Biochemist: This site on an NAD(P)-binding protein from leotiomyceta is mostly loops, where backbone groups that need hydrogen bonds lie among greasy and charged side chains. How can a 77-residue minibinder satisfy that mixture?

The target sequence is: MSLYLLTGAARGIGLEIARQLTSNSSTTVIAIVRTISHELADLEKQRPNLHIIISDLSSLDKIANIGIQLPTILRDRKITHVINNAAIVAGPDSHPLALSAFDFTENMAINVLAPAKVVEAALPFLSSDGIIVNITSGIASLELVTNGTIPPNVTAYSISKAALNMYTVHLAMHLKGKNRVVCLDPGHVKTRLGGNGASVETSDSAKGVIAVVEGLSNDEVGDKETGRARFLNFLGEEVPW

The starting binder is: MTTETIYLEPTDKPNRFAGQLNYDDGSWIYVEAWLDDDGRFEHKLQVSDPDRFRDIESSVVIDEDDDEGIRVRFRFA

Predicted starting complex, target first:
């Protein structure tokens, strides 16, 4: 019986992950959203295995309140998966020679600190073999940007995703022998305000993310025992750091 | 230092969004944001009182769980 805590579930990849997971009545999803979209509300009406917590991830107090609300929903159950999917792009035109402090701070707060605080709030309720997944991006790969595979765009956002990768590495070592922690690139996904060149359908990304996460549950790889985080894409391929 | 957020609404022009923040003293900040031909976000600010809203720094913010569309954050002395 899987129980997912999922941020950023109001639309896009997060909503589709929630939709596909809750199509299995044995799976429970607790969706964390700032506001309830029309689509998420419709899904909740259809799916008794979907629960919603409203939380503004820009507020550390409101993130801590997730931990207060969890026991009422969970009762005796444990979280088997945490998926930190919520993210922003502050300053979508940022570049290295005009890197706004305002953009930098906002990307770091939402894309890095908020995931860390969600983990802190969820950890008391995480099963002993539970998995933590931080949705990052291929743009976080130093190798792929340096070798020209991914253009050096959206500098403030890209830095925040690389920082989330480093946080994930530290967290995996801290949880050595207990919980797996991974970075996951969902691909360049077609969303409401996705950038030019988006090539991955939301449903394909969600399906791939779920397949990768479920494969980790069944995997005999010793990353849990070594404390080694992995950087994977939605196709299950290793992404270079 | 003061930080504010204006949530933008669609206008009658495609890919163009606008919003305004009003203060109790009658001063205001108005913002427009739009996608240019290259798909890049641009924005501009207008303020009622340049002396009150000195040294404005602003940024467009996009996220996927915001039904209200996009927003602009400001910082000023």
């Amino acid at each position: 019986m899987s129980l997912y805590l999922l941020t950023g579930a109001a639309r896009g990849i997060g909503l589709e992950i929630a939709r596909q997971l809750t199509s299995n009545s044995s799976t429970t999803v607790i969706a964390i959203v700032r506001t309830i979209s029309h689509e998420l509300a419709d899904l909740e009406k259809q799916r008794p295995n979907l629960h919603i917590i409203i939380s503004d991830l820009s507020s550390l107090d409101k993130i801590a309140n997730i931990g207060i609300q969890l026991p009422t929903i969970l009762r005796d159950r444990k979280i088997t998966h945490v998926i930190n999917n919520a993210a922003i792009v502050a300053g979508p035109d940022s570049h290295p020679l005009a890197l706004s402090a305002f953009d930098f701070t906002e990307n770091m707060a939402i894309n890095v600190l908020a995931p860390a605080k969600v983990v802190e709030a969820a950890l008391p309720f995480l099963s002993s073999d539970g998995i933590i997944v931080n949705i990052t991006s291929g743009i976080a790969s130093l190798e792929l940007v340096t070798n020209g595979t991914i253009p050096p765009n959206v500098t403030a956002y890209s830095i925040s995703k690389a920082a989330l990768n480093m946080y994930t590495v530290h967290l995996a070592m801290h949880l050595k022998g207990k919980n797996r922690v991974v970075c996951l690139d969902p691909g360049h996904v077609k969303t409401r305000l996705g950038g030019n060149g988006a090539s991955v359908e939301t449903s394909d990304s969600a399906k791939g993310v779920i397949a990768v996460v479920e494969g980790l549950s069944n995997d005999e790889v010793g990353d849990k025992e070594t404390g080694r985080a992995r950087f994977l894409n939605f196709l299950g391929e290793e992404v270079p750091w | 230092m003061t930080t504010e957020t204006i949530y933008l609404e669609p206008t009658d022009k495609p890919n163009r969004f606008a919003g305004q923040l009003n203060y109790d003293d009658g001063s205001w900040i108005y913002v427009e944001a739009w996608l240019d031909d290259d798909g890049r976000f641009e924005h501009k600010l207008q303020v009622s009182d340049p002396d009150r809203f000195r040294d404005i720094e602003s940024s467009v913010v996009i996220d996927e769980d915001d039904d209200e569309g996009i927003r602009v954050r400001f910082r000023f002395a």

Structural biologist: Every structure here, and every verdict on whether a mutation helps binding, is computed rather than measured. Initially, binder V60 in strand 5 and the following loop's I62 pair backbones with target G91 and V89. Binder strand 6 meets the helix bearing target F102, while acidic loop residues form salt bridges with target R11 and R34. Each design is built on the best so far, which is the reference.

Biochemist: What does R40E+F41M+R73K do?

Structural biologist: It is predicted to be tolerated, and the reference stays. In strand 4, E40 loses the arginine's contact with target D93, while M41 still rests on target P92. In strand 6, K73 remains positive, keeping the salt bridge to target E106 and the packing against target F102.

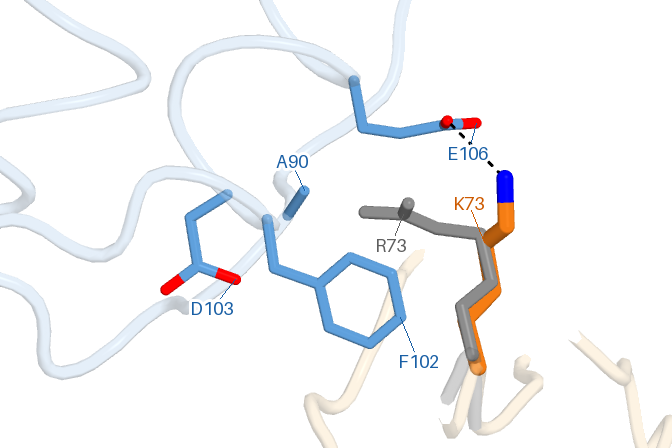
R73K beside target A90, F102, D103 and E106, with the old side chain gray, the new one orange and target residues blue. Each close-up shows one of several predicted models, with close polar atoms joined by dashes; the discussion ignores those that don't recur across predictions.

Biochemist: And F74Y?

Structural biologist: Predicted affinity is about the same, so it isn't kept. Either ring at this strand 6 position only grazes target F102, which probably leaves the added hydroxyl little to do.

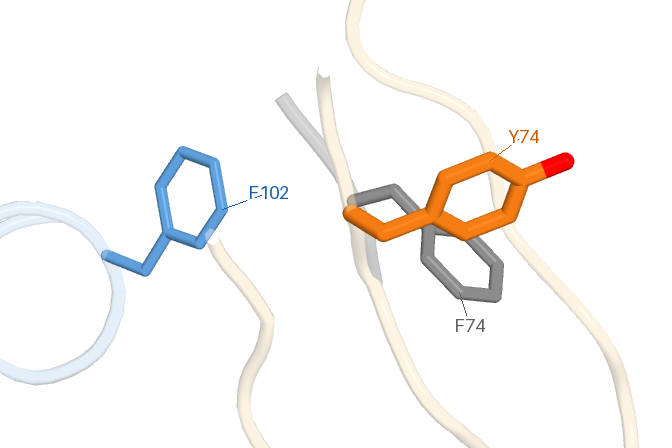
F74Y near target F102.

Biochemist: What about D67H, in the acidic loop?

Structural biologist: The design is level with the reference by the score and isn't adopted. The salt bridge to target R11 goes, and histidine merely brushes target T191 and R192. Binder D65 gains contact with target I13, perhaps compensating.

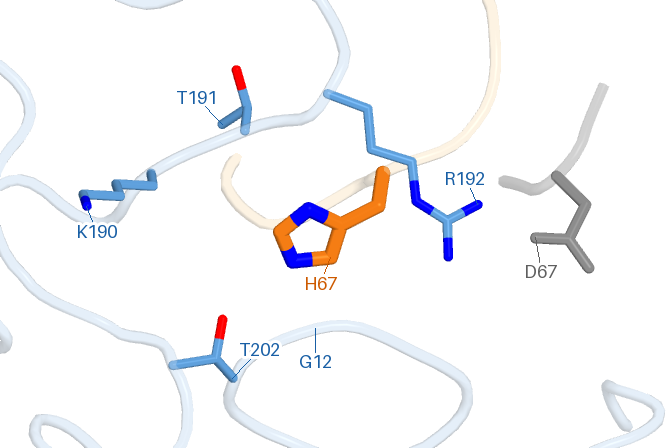
D67H, with the old binder laid onto the new pose, near target G12, K190, T191 and R192.

Biochemist: How does E57F+S58I+V60Y fare?

Structural biologist: It is predicted to be damaging and is dropped. In the reference, E57 and S58 skim target F102, while V60 pairs with target G91 and lies against P92. The mutant cannot be placed reliably, so contacts cannot tell us which strand 5 change is responsible.

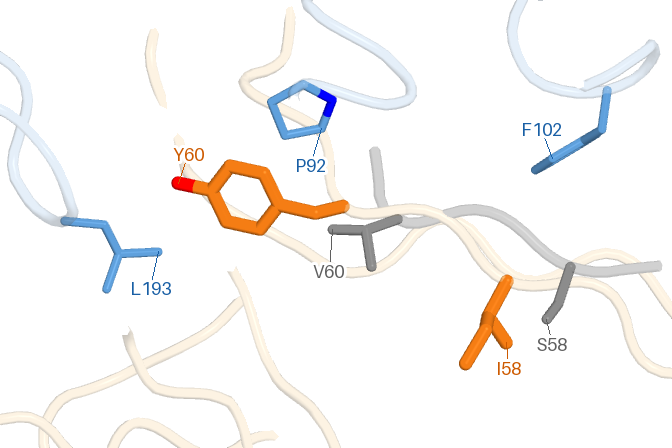
V60Y and S58I with target P92, F102 and L193.

Biochemist: What happens with G69E?

Structural biologist: Predicted affinity hardly moves, and glycine stays. Where this loop position only brushed target R192, glutamate forms a salt bridge with target R34, and binder L35 and F41 reach target L193. Those additions bring no evident benefit; an exposed ion pair may barely repay the cost of shedding water.

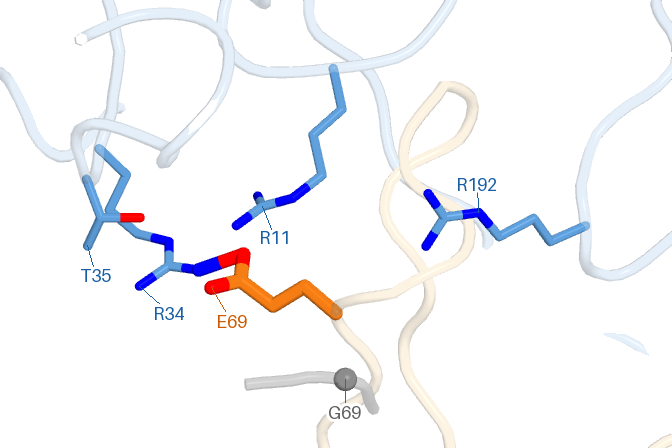
G69E among target R11, R34, T35 and R192.

Biochemist: And R40K+V61A+I70L?

Structural biologist: Predicted affinity increases greatly, making this the new reference. Yet the partners are unchanged: K40 touches target D93, A61 sits against target I88 and A90, and L70 scarcely reaches target L193. Elsewhere, binder I62 and D65 gain packing on target V89 and I13 respectively, and binder D67 hydrogen-bonds to the backbone of target R192. A smaller residue at 61 might let strand 5 settle closer, but no single mutation can take the credit.

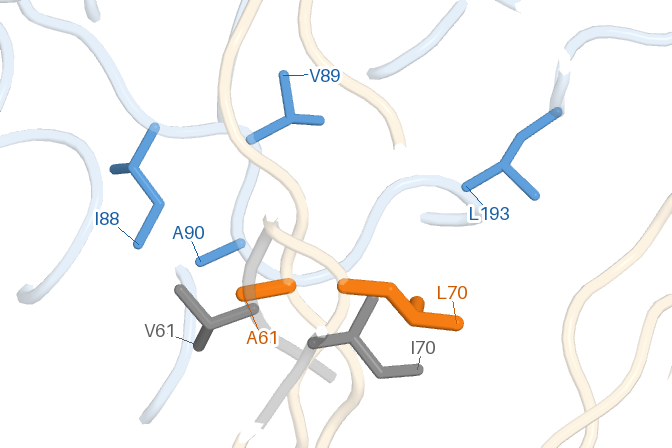
V61A and I70L with target I88, V89, A90 and L193.

Biochemist: What does E57D do?

Structural biologist: It is far inferior by the score, so glutamate stays. E57 now lies against target F102, and the shorter aspartate does too. However, binder V60 leaves target P92, and binder D67 loses its hydrogen bonds to the backbone of target R192 and L193. Removing one methylene seems to disturb how the wider interface sits.

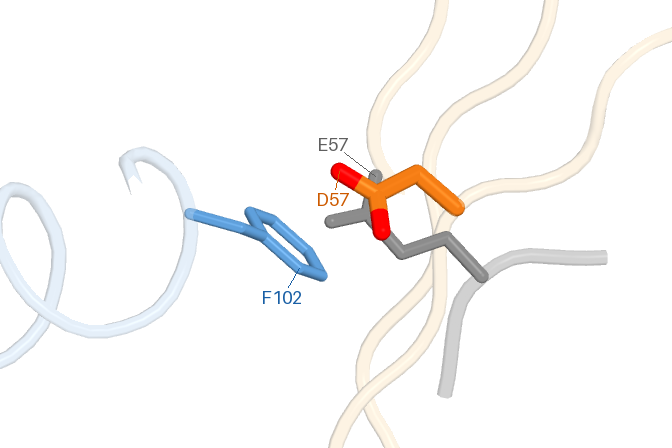
E57D beside target F102.

Biochemist: And E64P, in the loop after strand 5?

Structural biologist: That is predicted to be strongly advantageous and joins the reference. Glutamate had a backbone hydrogen bond with target A87, a hydrogen bond to target Y157 and a salt bridge with target K161. Proline gives these up, keeps the packing on A87 and Y157, and adds target V89. Binder I62 also gains target P92, though binder D66 loses its salt bridge to target R11. Plausibly, the ring stiffens the loop and fits this rather nonpolar spot without burying a charge.

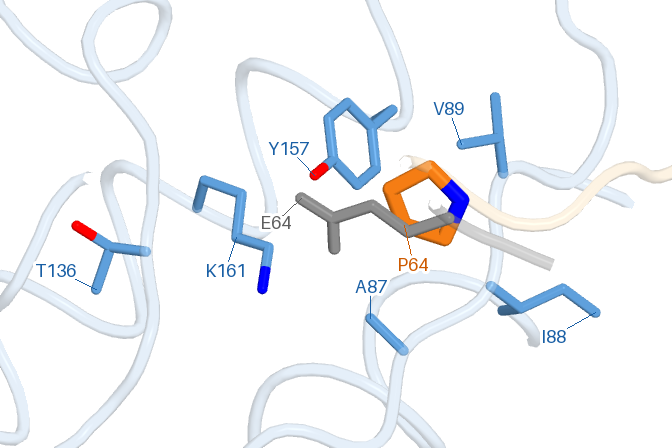
E64P among target A87, V89, Y157 and K161.

Biochemist: What about its neighbour, D65S?

Structural biologist: Serine is predicted to be tolerated, but isn't carried forward. It still touches target I13, though the aspartate's hydrogen bond to that backbone and its contact with target V189 disappear. The charge here appears dispensable.

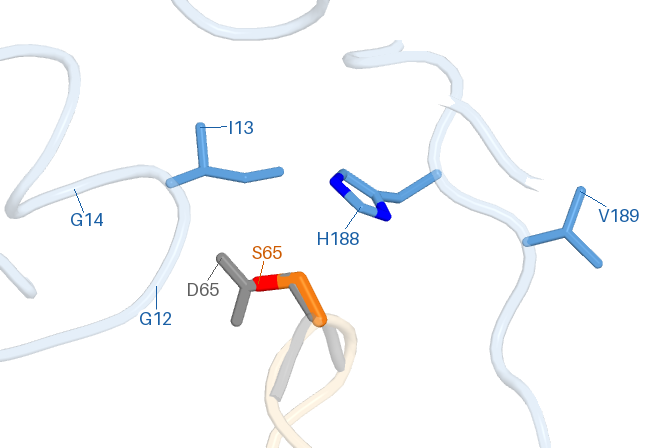
D65S near target G12, I13, G14 and V189.

Biochemist: How does R71S compare?

Structural biologist: Predicted affinity decreases sharply, and arginine is retained. From strand 6, R71 leans on target I88, whereas serine finds no lasting partner. Binder A61 also loses I88. Arginine's long hydrocarbon stem probably helps cover that hydrophobic side chain, and new contacts between binder T3 and target E106 don't make up the loss.

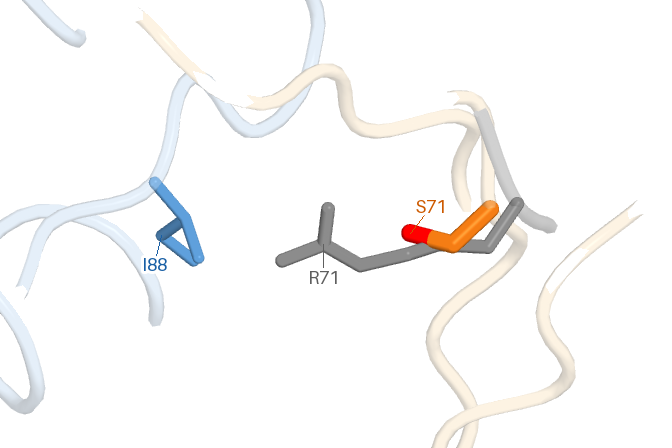
R71S beside target I88.

Biochemist: And K40H+D67Y+R73Y?

Structural biologist: The combination is inferior by the score and is set aside. H40 still meets target D93. Y67 touches target L193 but lacks the aspartate's hydrogen bonds to that loop's backbone. Y73 keeps packing on target F102 and hydrogen-bonds to target D103, but forfeits salt bridges to D103 and E106. Either set of polar losses could matter; this design cannot separate them.

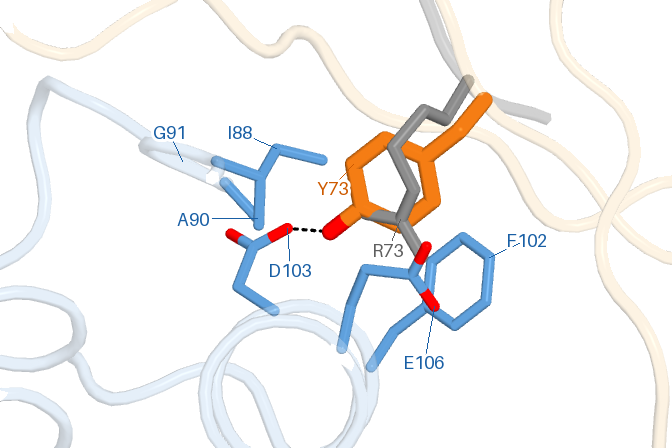
R73Y with target A90, F102, D103 and E106.

Biochemist: What comes of E68L?

Structural biologist: It is predicted to be very damaging, so the reference stands. The loop glutamate hardly touched target R192. Leucine settles against target L193, but the binder shifts, and its T3, Y7 and I62 lose contacts with target F102, R34 and V89 respectively. The new hydrophobic contact may draw the binder away from a better overall fit.

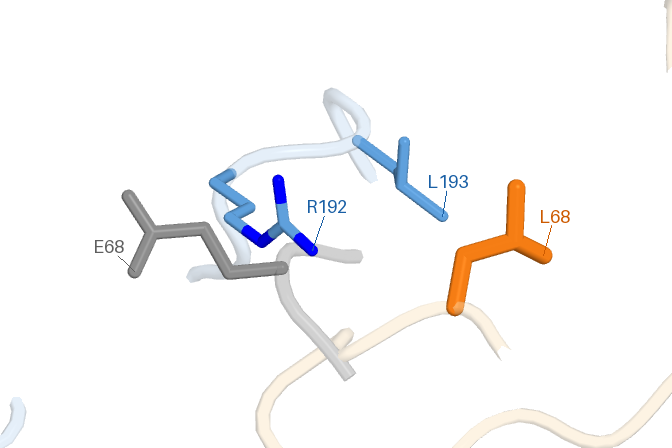
E68L near target R192 and L193, with the old binder laid onto the new pose.

Biochemist: What about N22D+K40R+S58A?

Structural biologist: Predicted affinity decreases, and none is kept. Position 22, in strand 2, has no stable target contact either way, R40 still touches target D93, and A58 loses a faint contact with target F102. Binder E68 comes near target E39, suggesting repulsion, but the contacts single out no mutation.

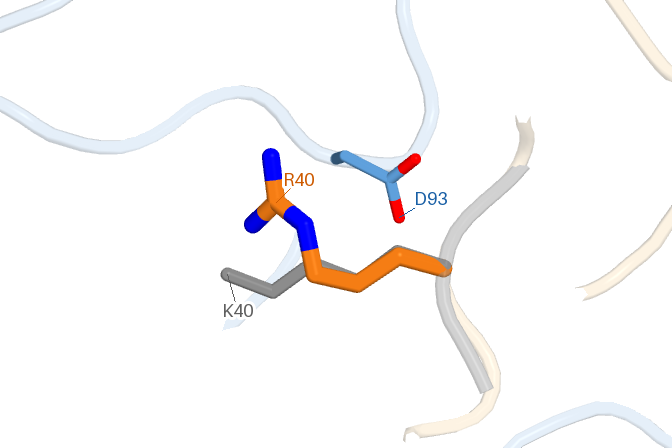
K40R beside target D93.

Biochemist: And F41D, in strand 4?

Structural biologist: By the score it is far inferior, and it is discarded. In the reference, F41 spans target P92 and L193 while its backbone hydrogen-bonds to target D93. No dependable arrangement emerges for the mutant, but a short, charged side chain is presumably a poor partner for those nonpolar groups.

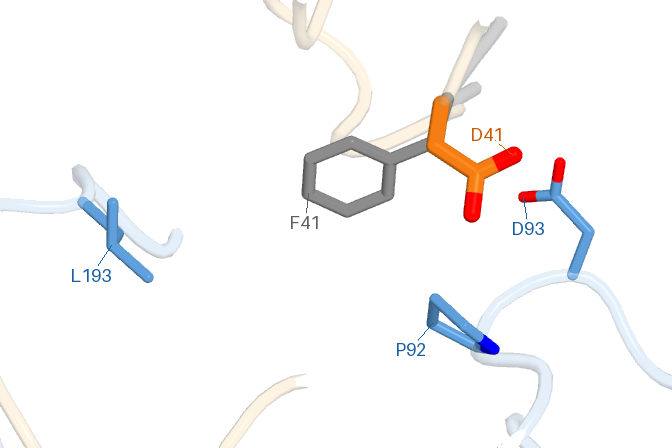
F41D with target P92, D93 and L193.

Biochemist: What does F41M do alone?

Structural biologist: It is predicted to be damaging, so phenylalanine remains. Methionine loses target P92 and only grazes target D93 and L193, although binder D66 regains its salt bridge to target R11. It was tolerated in the earlier combination, but the starting F41 packed only on P92. The ring may matter more once it also reaches L193.

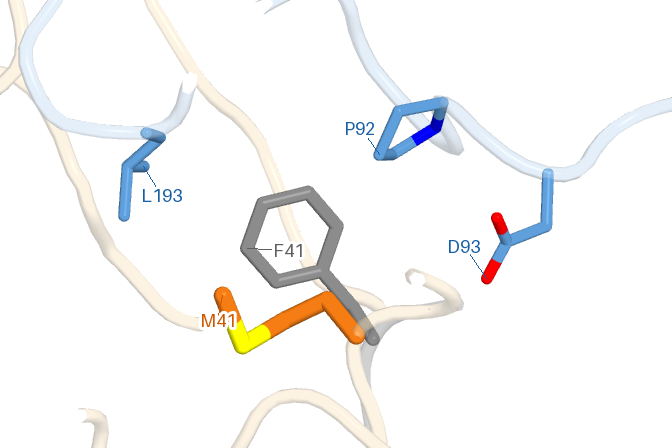
F41M with target P92, D93 and L193.

Biochemist: And D63W?

Structural biologist: Predicted affinity decreases steeply, and the mutation is rejected. The loop aspartate made only glancing contact with target R11, A87 and V89. Tryptophan presses against target I88 and I110, but binder I62 loses its packing on target V89, binder P64 leaves target Y157, and binder Y7 loses target R34. The bulky ring probably gains its contacts by displacing the loop.

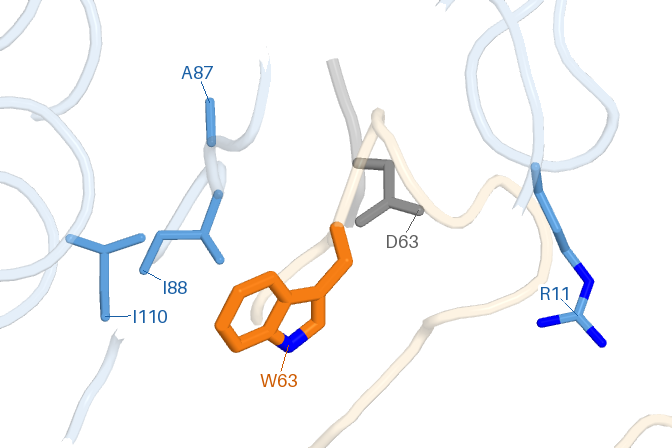
D63W among target R11, A87, I88 and I110.

Biochemist: Which design is best overall?

Structural biologist: The one carrying R40K+V61A+E64P+I70L. It is far superior to the start by the score, and its interface is predicted with confidence.

Its sequence is: MTTETIYLEPTDKPNRFAGQLNYDDGSWIYVEAWLDDDGKFEHKLQVSDPDRFRDIESSVAIDPDDDEGLRVRFRFA

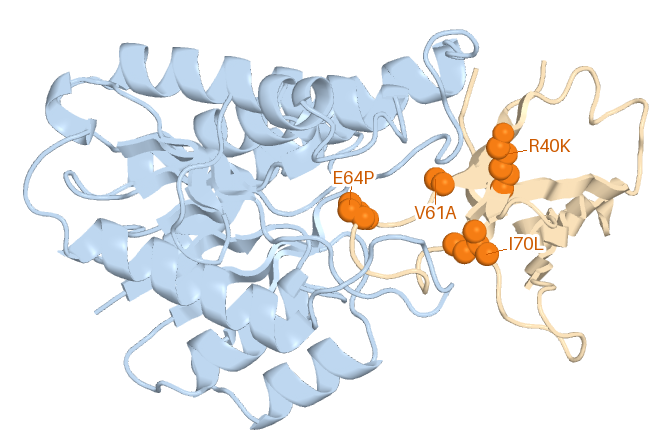
The final complex, with the target pale blue, the binder pale orange and side chains that differ from the start as orange spheres.

Biochemist: So what does this target want from a binder?

Structural biologist: The predictions favor backbone pairing from binder V60 and I62 to target G91 and V89, surrounded by closely fitted nonpolar contacts. That means proline at 64 against target A87, V89 and Y157, phenylalanine at 41 across target P92 and L193, and a long side chain such as arginine at 71 over target I88. Small A61 belongs to this arrangement, though it is supported only together with K40 and L70.

Around that core, they favor glutamate over aspartate at 57, beside target F102. The best model also has a positive residue at 73 facing target D103 and E106, and binder D67 bonding to the backbone of target R192 and L193, though neither is shown to be essential. Positions 65, 69 and 74 each accept the substitution tried.

The predictions argue against putting aspartate at 41, shortening 57 or 71, enlarging several strand 5 residues at once, or replacing the acids at 63 and 68 with large hydrophobic groups. An added contact seems worth little here if it unseats the existing ones.